Researcher: The target is a winged helix-turn-helix transcriptional regulator from Sediminibacterium: MVTTNFNSRFIDNPLNCPVTRAMSIIGGKWKPIILNCIGDKQIRFGKLNQIIPSISNKVLSSELKEMENFGLIKRVEYTEMPPRVEYSLTTAGKTLLPILHELASWGNTNTAKKIIKEFA

The starting antibody Fv, with its heavy (H:) and light (L:) chains each numbered sequentially, is: VH: EVQLVESGGGLIQPGGSLRLSCSASEFEIRYYWMTWVRQAPGKGLEWVSIIYGLGATFYADSVKGRFSISRDDSRNTLYLQMNSLRAEDTAVYYCARVGYFFFSGQGDFAIDIWGQGTMVTVSS VL: QSALTQPPSASGSPGQSVTISCTGTRSYDIRDKPVSWYQQHPGKAPKLIISENSYRPSGVPARFSGSKSGNRASLTVSGLQTEDEADYYCSSYDNSLHRFVFGTGTKVTVL

Modeller: All structures and changes in binding described here are predictions rather than measurements.

Researcher: What happens with H:W33R and H:Y100F together?

Modeller: The variant ranks better and becomes the template. In CDR-H1, H:Trp33 lies against the target's His101, Glu102 and Ser105, whereas arginine forms a salt bridge with Glu102 and a hydrogen bond to Ser105. In CDR-H3, H:Phe100 keeps the tyrosine's packing against target Asn36, His101 and Ala104. Nearby, H:Glu28 gains a salt bridge to target Lys94, while H:Tyr32 loses its hydrogen bond to target Asp40. The charge pairing looks useful, but this variant cannot apportion the credit.

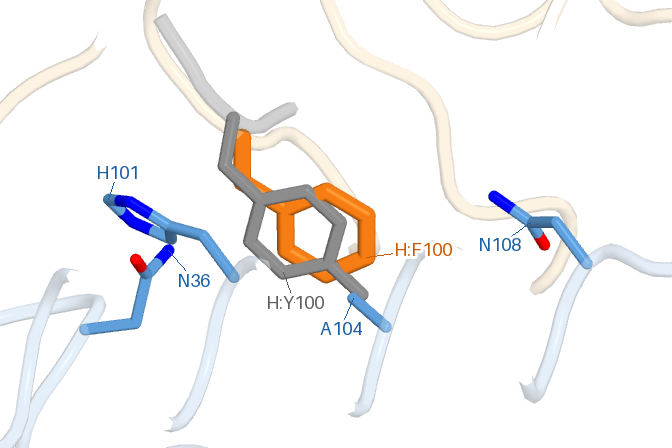
H:Y100F beside target Asn36, His101, Ala104 and Asn108, with the old side chain gray, the new one orange and target residues blue. These views use one predicted model apiece and draw its polar contacts as dashes; the text goes by what most predictions agree on, which may be fewer bonds.

Researcher: And H:G107M, in CDR-H3?

Modeller: Computed binding is about the same, so the template stays. H:Gly107 only grazes the target's Asn108, while methionine rests against both Ala104 and Asn108. A flexible side chain apparently fits here, but the added contact brings no clear benefit.

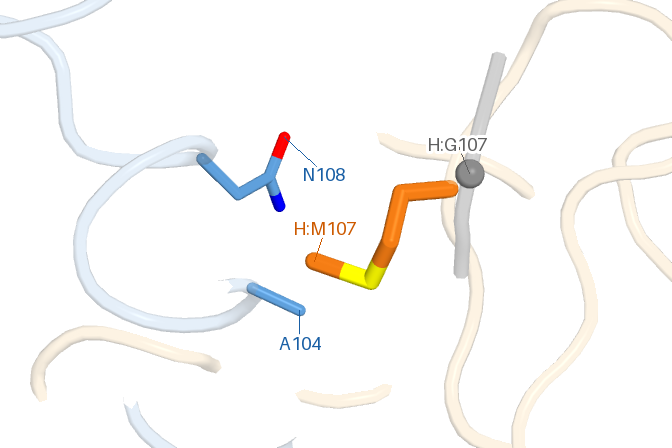
H:G107M with target Ala104 and Asn108.

Researcher: What about H:Y31S with H:F102S?

Modeller: That pair ranks far worse. In the template, H:Tyr31 covers the target's Lys94, Thr95 and Pro98, and H:Phe102 sits against Ile33, Asn36 and Cys37. The variant has no reliable predicted placement, so its contacts are unknown. Small, polar serines plausibly cannot replace the surface those rings bury, though either loss could dominate.

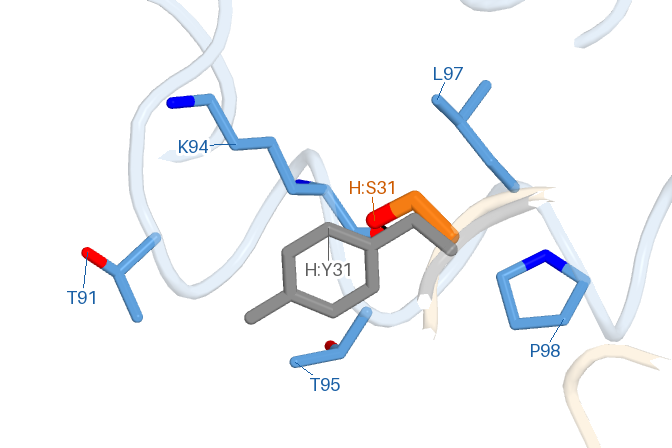
H:Y31S with target Thr91, Lys94, Thr95, Leu97 and Pro98.

Researcher: How does H:Y31I fare alongside H:R33K?

Modeller: The predicted effect is negative, and again the binder's placement is too uncertain to read. Isoleucine is hydrophobic but lacks the broad ring that H:Tyr31 lays on the target helix. Lysine keeps the charge of H:Arg33, but may bridge target Glu102 and Ser105 less readily than a guanidinium group. Neither explanation is tested separately.

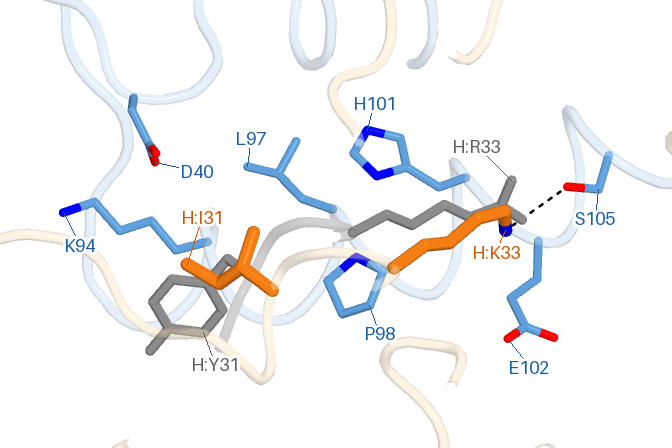
H:Y31I and H:R33K with target Asp40, Lys94, Leu97, Pro98, His101, Glu102 and Ser105.

Researcher: What does H:A110L do?

Modeller: It is expected to help, and it is carried into the template. Neither alanine nor leucine at this CDR-H3 position makes lasting contact with the target, so the contacts do not explain the gain. Leucine might support the loop from within, but that is conjecture.

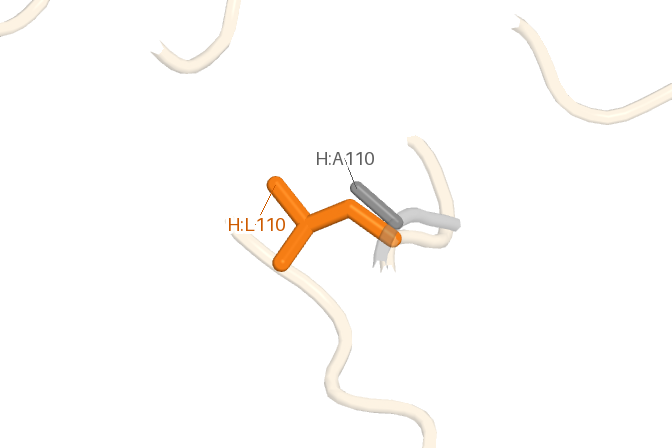
H:A110L, with no target residue near enough to show.

Researcher: And H:F27W, in CDR-H1?

Modeller: The ranking hardly moves, and H:Phe27 stays. Both rings lean on Asp40 in a target loop, and the larger indole finds no new partner.

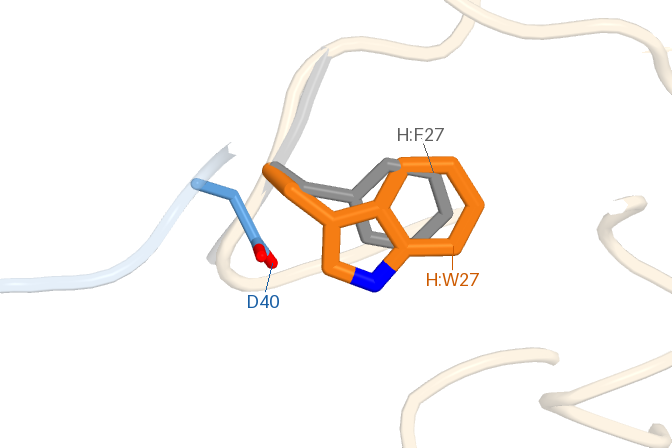
H:F27W with target Asp40.

Researcher: What if H:F100Y restores the original tyrosine?

Modeller: Computed binding goes down. Both residues pack against the target's Asn36 and Ala104 and make a backbone hydrogen bond with Asn36. Tyrosine also touches target His101, but the backbone hydrogen bond that H:Gly107 makes to target Asn108 in this template disappears. The hydroxyl may nudge the loop out of position. This single change supports keeping phenylalanine.

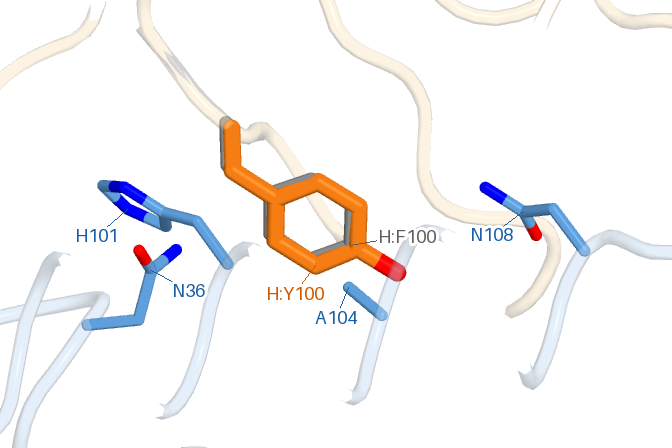
H:F100Y with target Asn36, His101, Ala104 and Asn108.

Researcher: How about H:G107F with H:D108S?

Modeller: This variant is predicted to bind more weakly. H:Phe107 reaches the target's Ile33 and Asn36 but gives up glycine's bond to Asn108, and H:Ser108 loses the aspartate's faint contact with that same residue. H:Phe100 also loses its hydrogen bond to target Asn36, H:Phe103 leaves target Ile51, and L:Asp32 loses its backbone bond to target Lys113. CDR-H3 seems to rearrange at a cost that new packing does not repay.

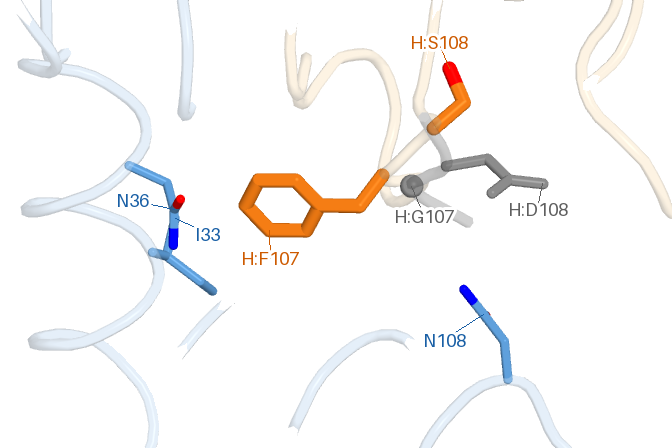
H:G107F and H:D108S with target Ile33, Asn36 and Asn108.

Researcher: And H:F100L combined with L:D32E?

Modeller: The predicted effect is neutral, so neither is kept. H:Leu100 lets go of the target's Asn36 and packs against His101 and Ala104. In CDR-L1, L:Glu32 retains the bond to target Lys113, as suits a backbone interaction. New hydrogen bonds, from H:Tyr32 to target Asp40 and from H:Asp108 to target Asn108, may offset the loss.

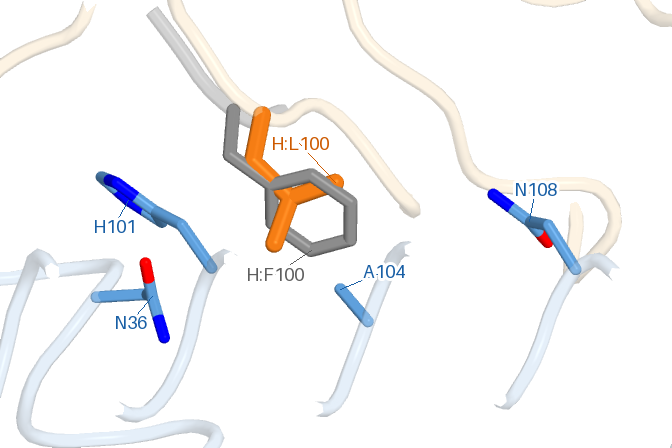
H:F100L with target Asn36, His101, Ala104 and Asn108.

Researcher: What does H:G107V do alone?

Modeller: It ranks far worse. Glycine's backbone bonds to the target's Asn108, while valine yields no trustworthy model of the complex. Methionine was tolerated in an earlier template, so size alone is an unlikely cause. Valine branches right beside the backbone and may restrict the shape this loop needs.

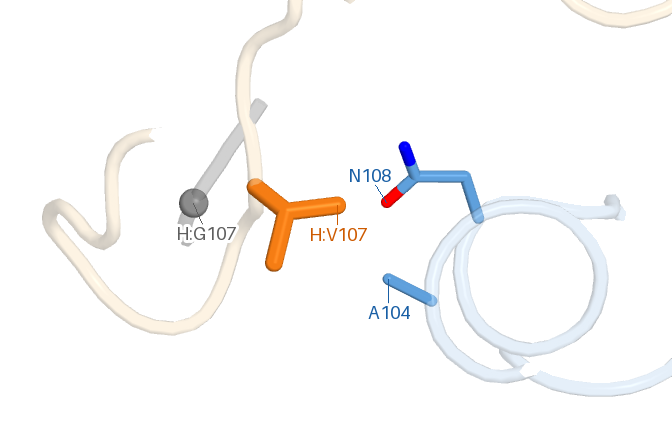
H:G107V with target Ala104 and Asn108.

Researcher: And H:F103I with H:G107I?

Modeller: Together they are expected to hurt. H:Phe103 rests on the target's Ile51, which the shorter isoleucine no longer holds. H:Ile107 packs against target Ala104 and Asn108 in place of the backbone bond, and L:Asp32 loses its bond to target Lys113. Isoleucine branches like valine, so the same inference fits, but the missing ring could also be responsible.

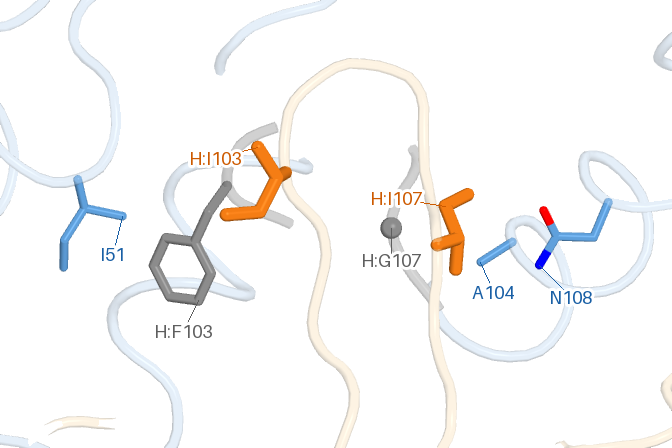
H:G107I and H:F103I with target Ile51, Ala104 and Asn108.

Researcher: What if H:R33W puts the tryptophan back?

Modeller: Computed binding goes down sharply. Tryptophan packs against the target's His101, Glu102 and Ser105 again, and H:Leu54 and H:Phe109 regain some packing. However, the salt bridge to Glu102 and the hydrogen bond to Ser105 vanish, as does the bond from H:Gly107 to target Asn108. This isolates arginine's value and suggests that the acidic, polar patch prefers a complementary charge to aromatic cover.

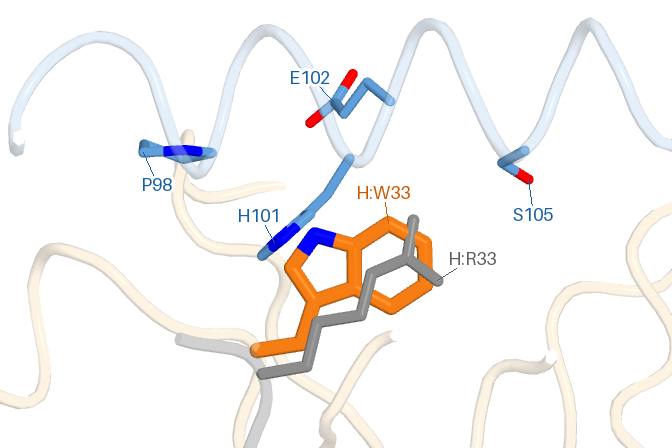
H:R33W with target Pro98, His101, Glu102 and Ser105.

Researcher: How do H:R97F and H:G107P turn out?

Modeller: The predicted effect is strongly negative. H:Arg97, at the base of CDR-H3, forms a salt bridge with the target's Asp40, whereas phenylalanine has no stable target contact. H:Pro107 keeps the backbone bond to target Asn108. H:Tyr32 gains packing on target Leu97 and His101, but L:Asn95 loses a bond to the backbone of target Ser105. The lost charge pair is a likely cause, although proline's rigidity may contribute.

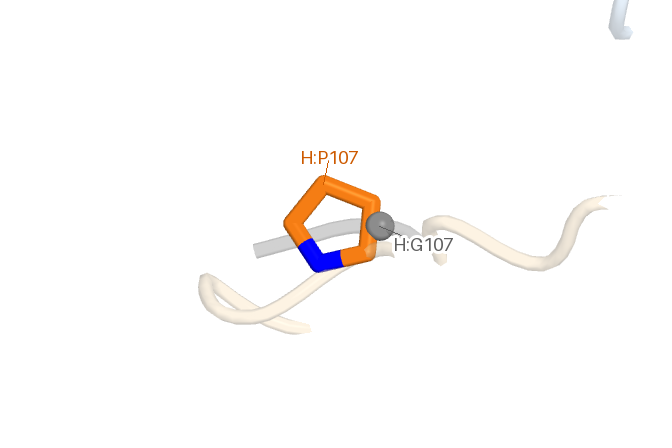
H:G107P, with no target residue close enough to draw.

Researcher: What about H:F27W with H:Y52R?

Modeller: The variant is predicted to bind more tightly, and both changes enter the template. H:Trp27 leans on target Asp40 just as phenylalanine does. In CDR-H2, H:Tyr52 only packs against target Glu102, while arginine forms a salt bridge with it. H:Arg33 gains a bond to the backbone of target His101, although L:Asp32 and L:Asn95 lose hydrogen bonds to target Lys113 and Ser105, respectively. Since H:F27W alone was neutral, H:Arg52 probably supplies the gain.

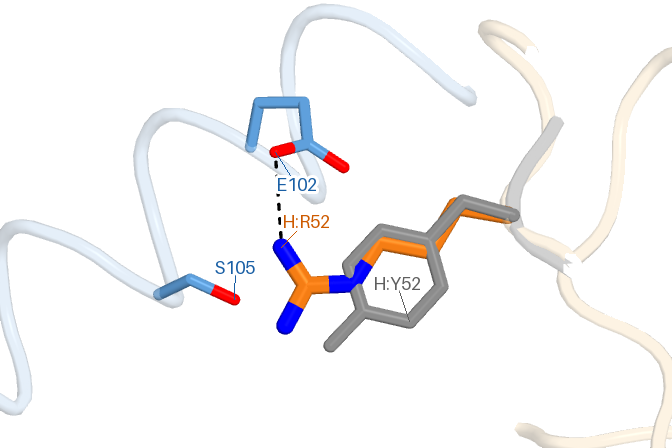
H:Y52R with target Glu102 and Ser105.

Researcher: And H:F101L with L:K33I?

Modeller: Computed binding is essentially unchanged, and the template stands. Neither position, in CDR-H3 or CDR-L1, holds the target before or after. L:Asp32 recovers its bond to target Lys113 while H:Leu54 slips off target Glu102, with no clear net effect.

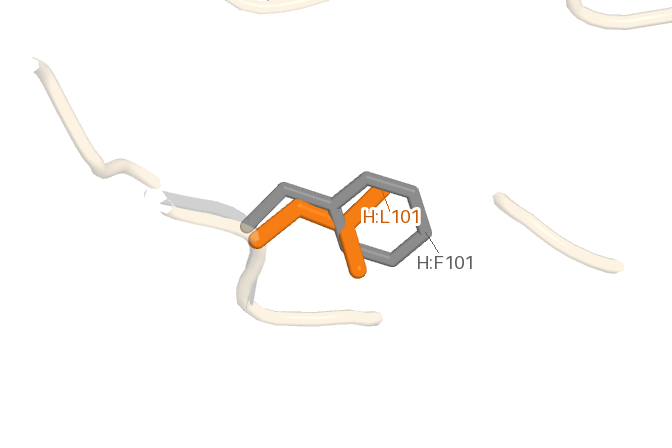
H:F101L, with no target residue near enough to show.

Researcher: Which design comes out best overall?

Modeller: The one carrying H:F27W, H:W33R, H:Y52R, H:Y100F and H:A110L. It ranks far better than the start, and its predicted interface is moderately confident. Its sequence is: VH: EVQLVESGGGLIQPGGSLRLSCSASEWEIRYYRMTWVRQAPGKGLEWVSIIRGLGATFYADSVKGRFSISRDDSRNTLYLQMNSLRAEDTAVYYCARVGFFFFSGQGDFLIDIWGQGTMVTVSS VL: QSALTQPPSASGSPGQSVTISCTGTRSYDIRDKPVSWYQQHPGKAPKLIISENSYRPSGVPARFSGSKSGNRASLTVSGLQTEDEADYYCSSYDNSLHRFVFGTGTKVTVL

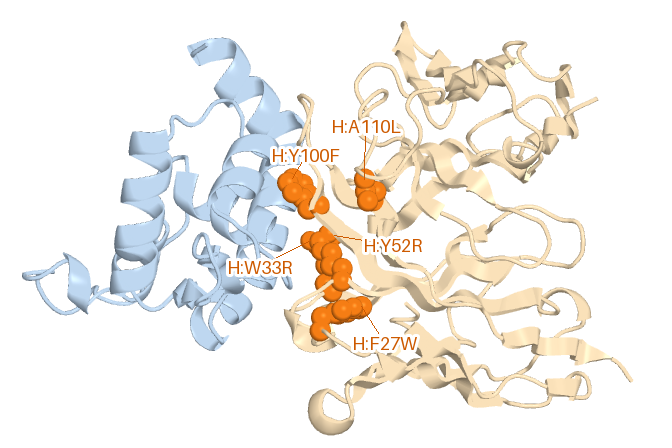
The whole final complex, with the target pale blue, the binder pale orange and side chains that differ from the start as orange spheres.

Researcher: What does this target want from a binder?

Modeller: The predictions favor positive charge facing its acidic residues: H:Arg33 and H:Arg52 at Glu102, and probably H:Arg97 at Asp40. Around these they favor hydrophobic packing, with H:Phe100, free of a hydroxyl, by target Ala104. Rings also seem valuable at H:Tyr31 over target Lys94, Thr95 and Pro98, at H:Phe102 on target Ile33, and at H:Phe103 on target Ile51, although those were changed only in pairs. H:Leu110 is favored without touching the target, and nothing tried improves on H:Gly107.

They argue against trading H:Arg33 or H:Arg97 for aromatics, shrinking the contacting rings at H:31, H:102 and H:103, or placing a branched or rigid residue at H:107. Extra packing is not expected to help when it displaces a salt bridge or disturbs CDR-H3.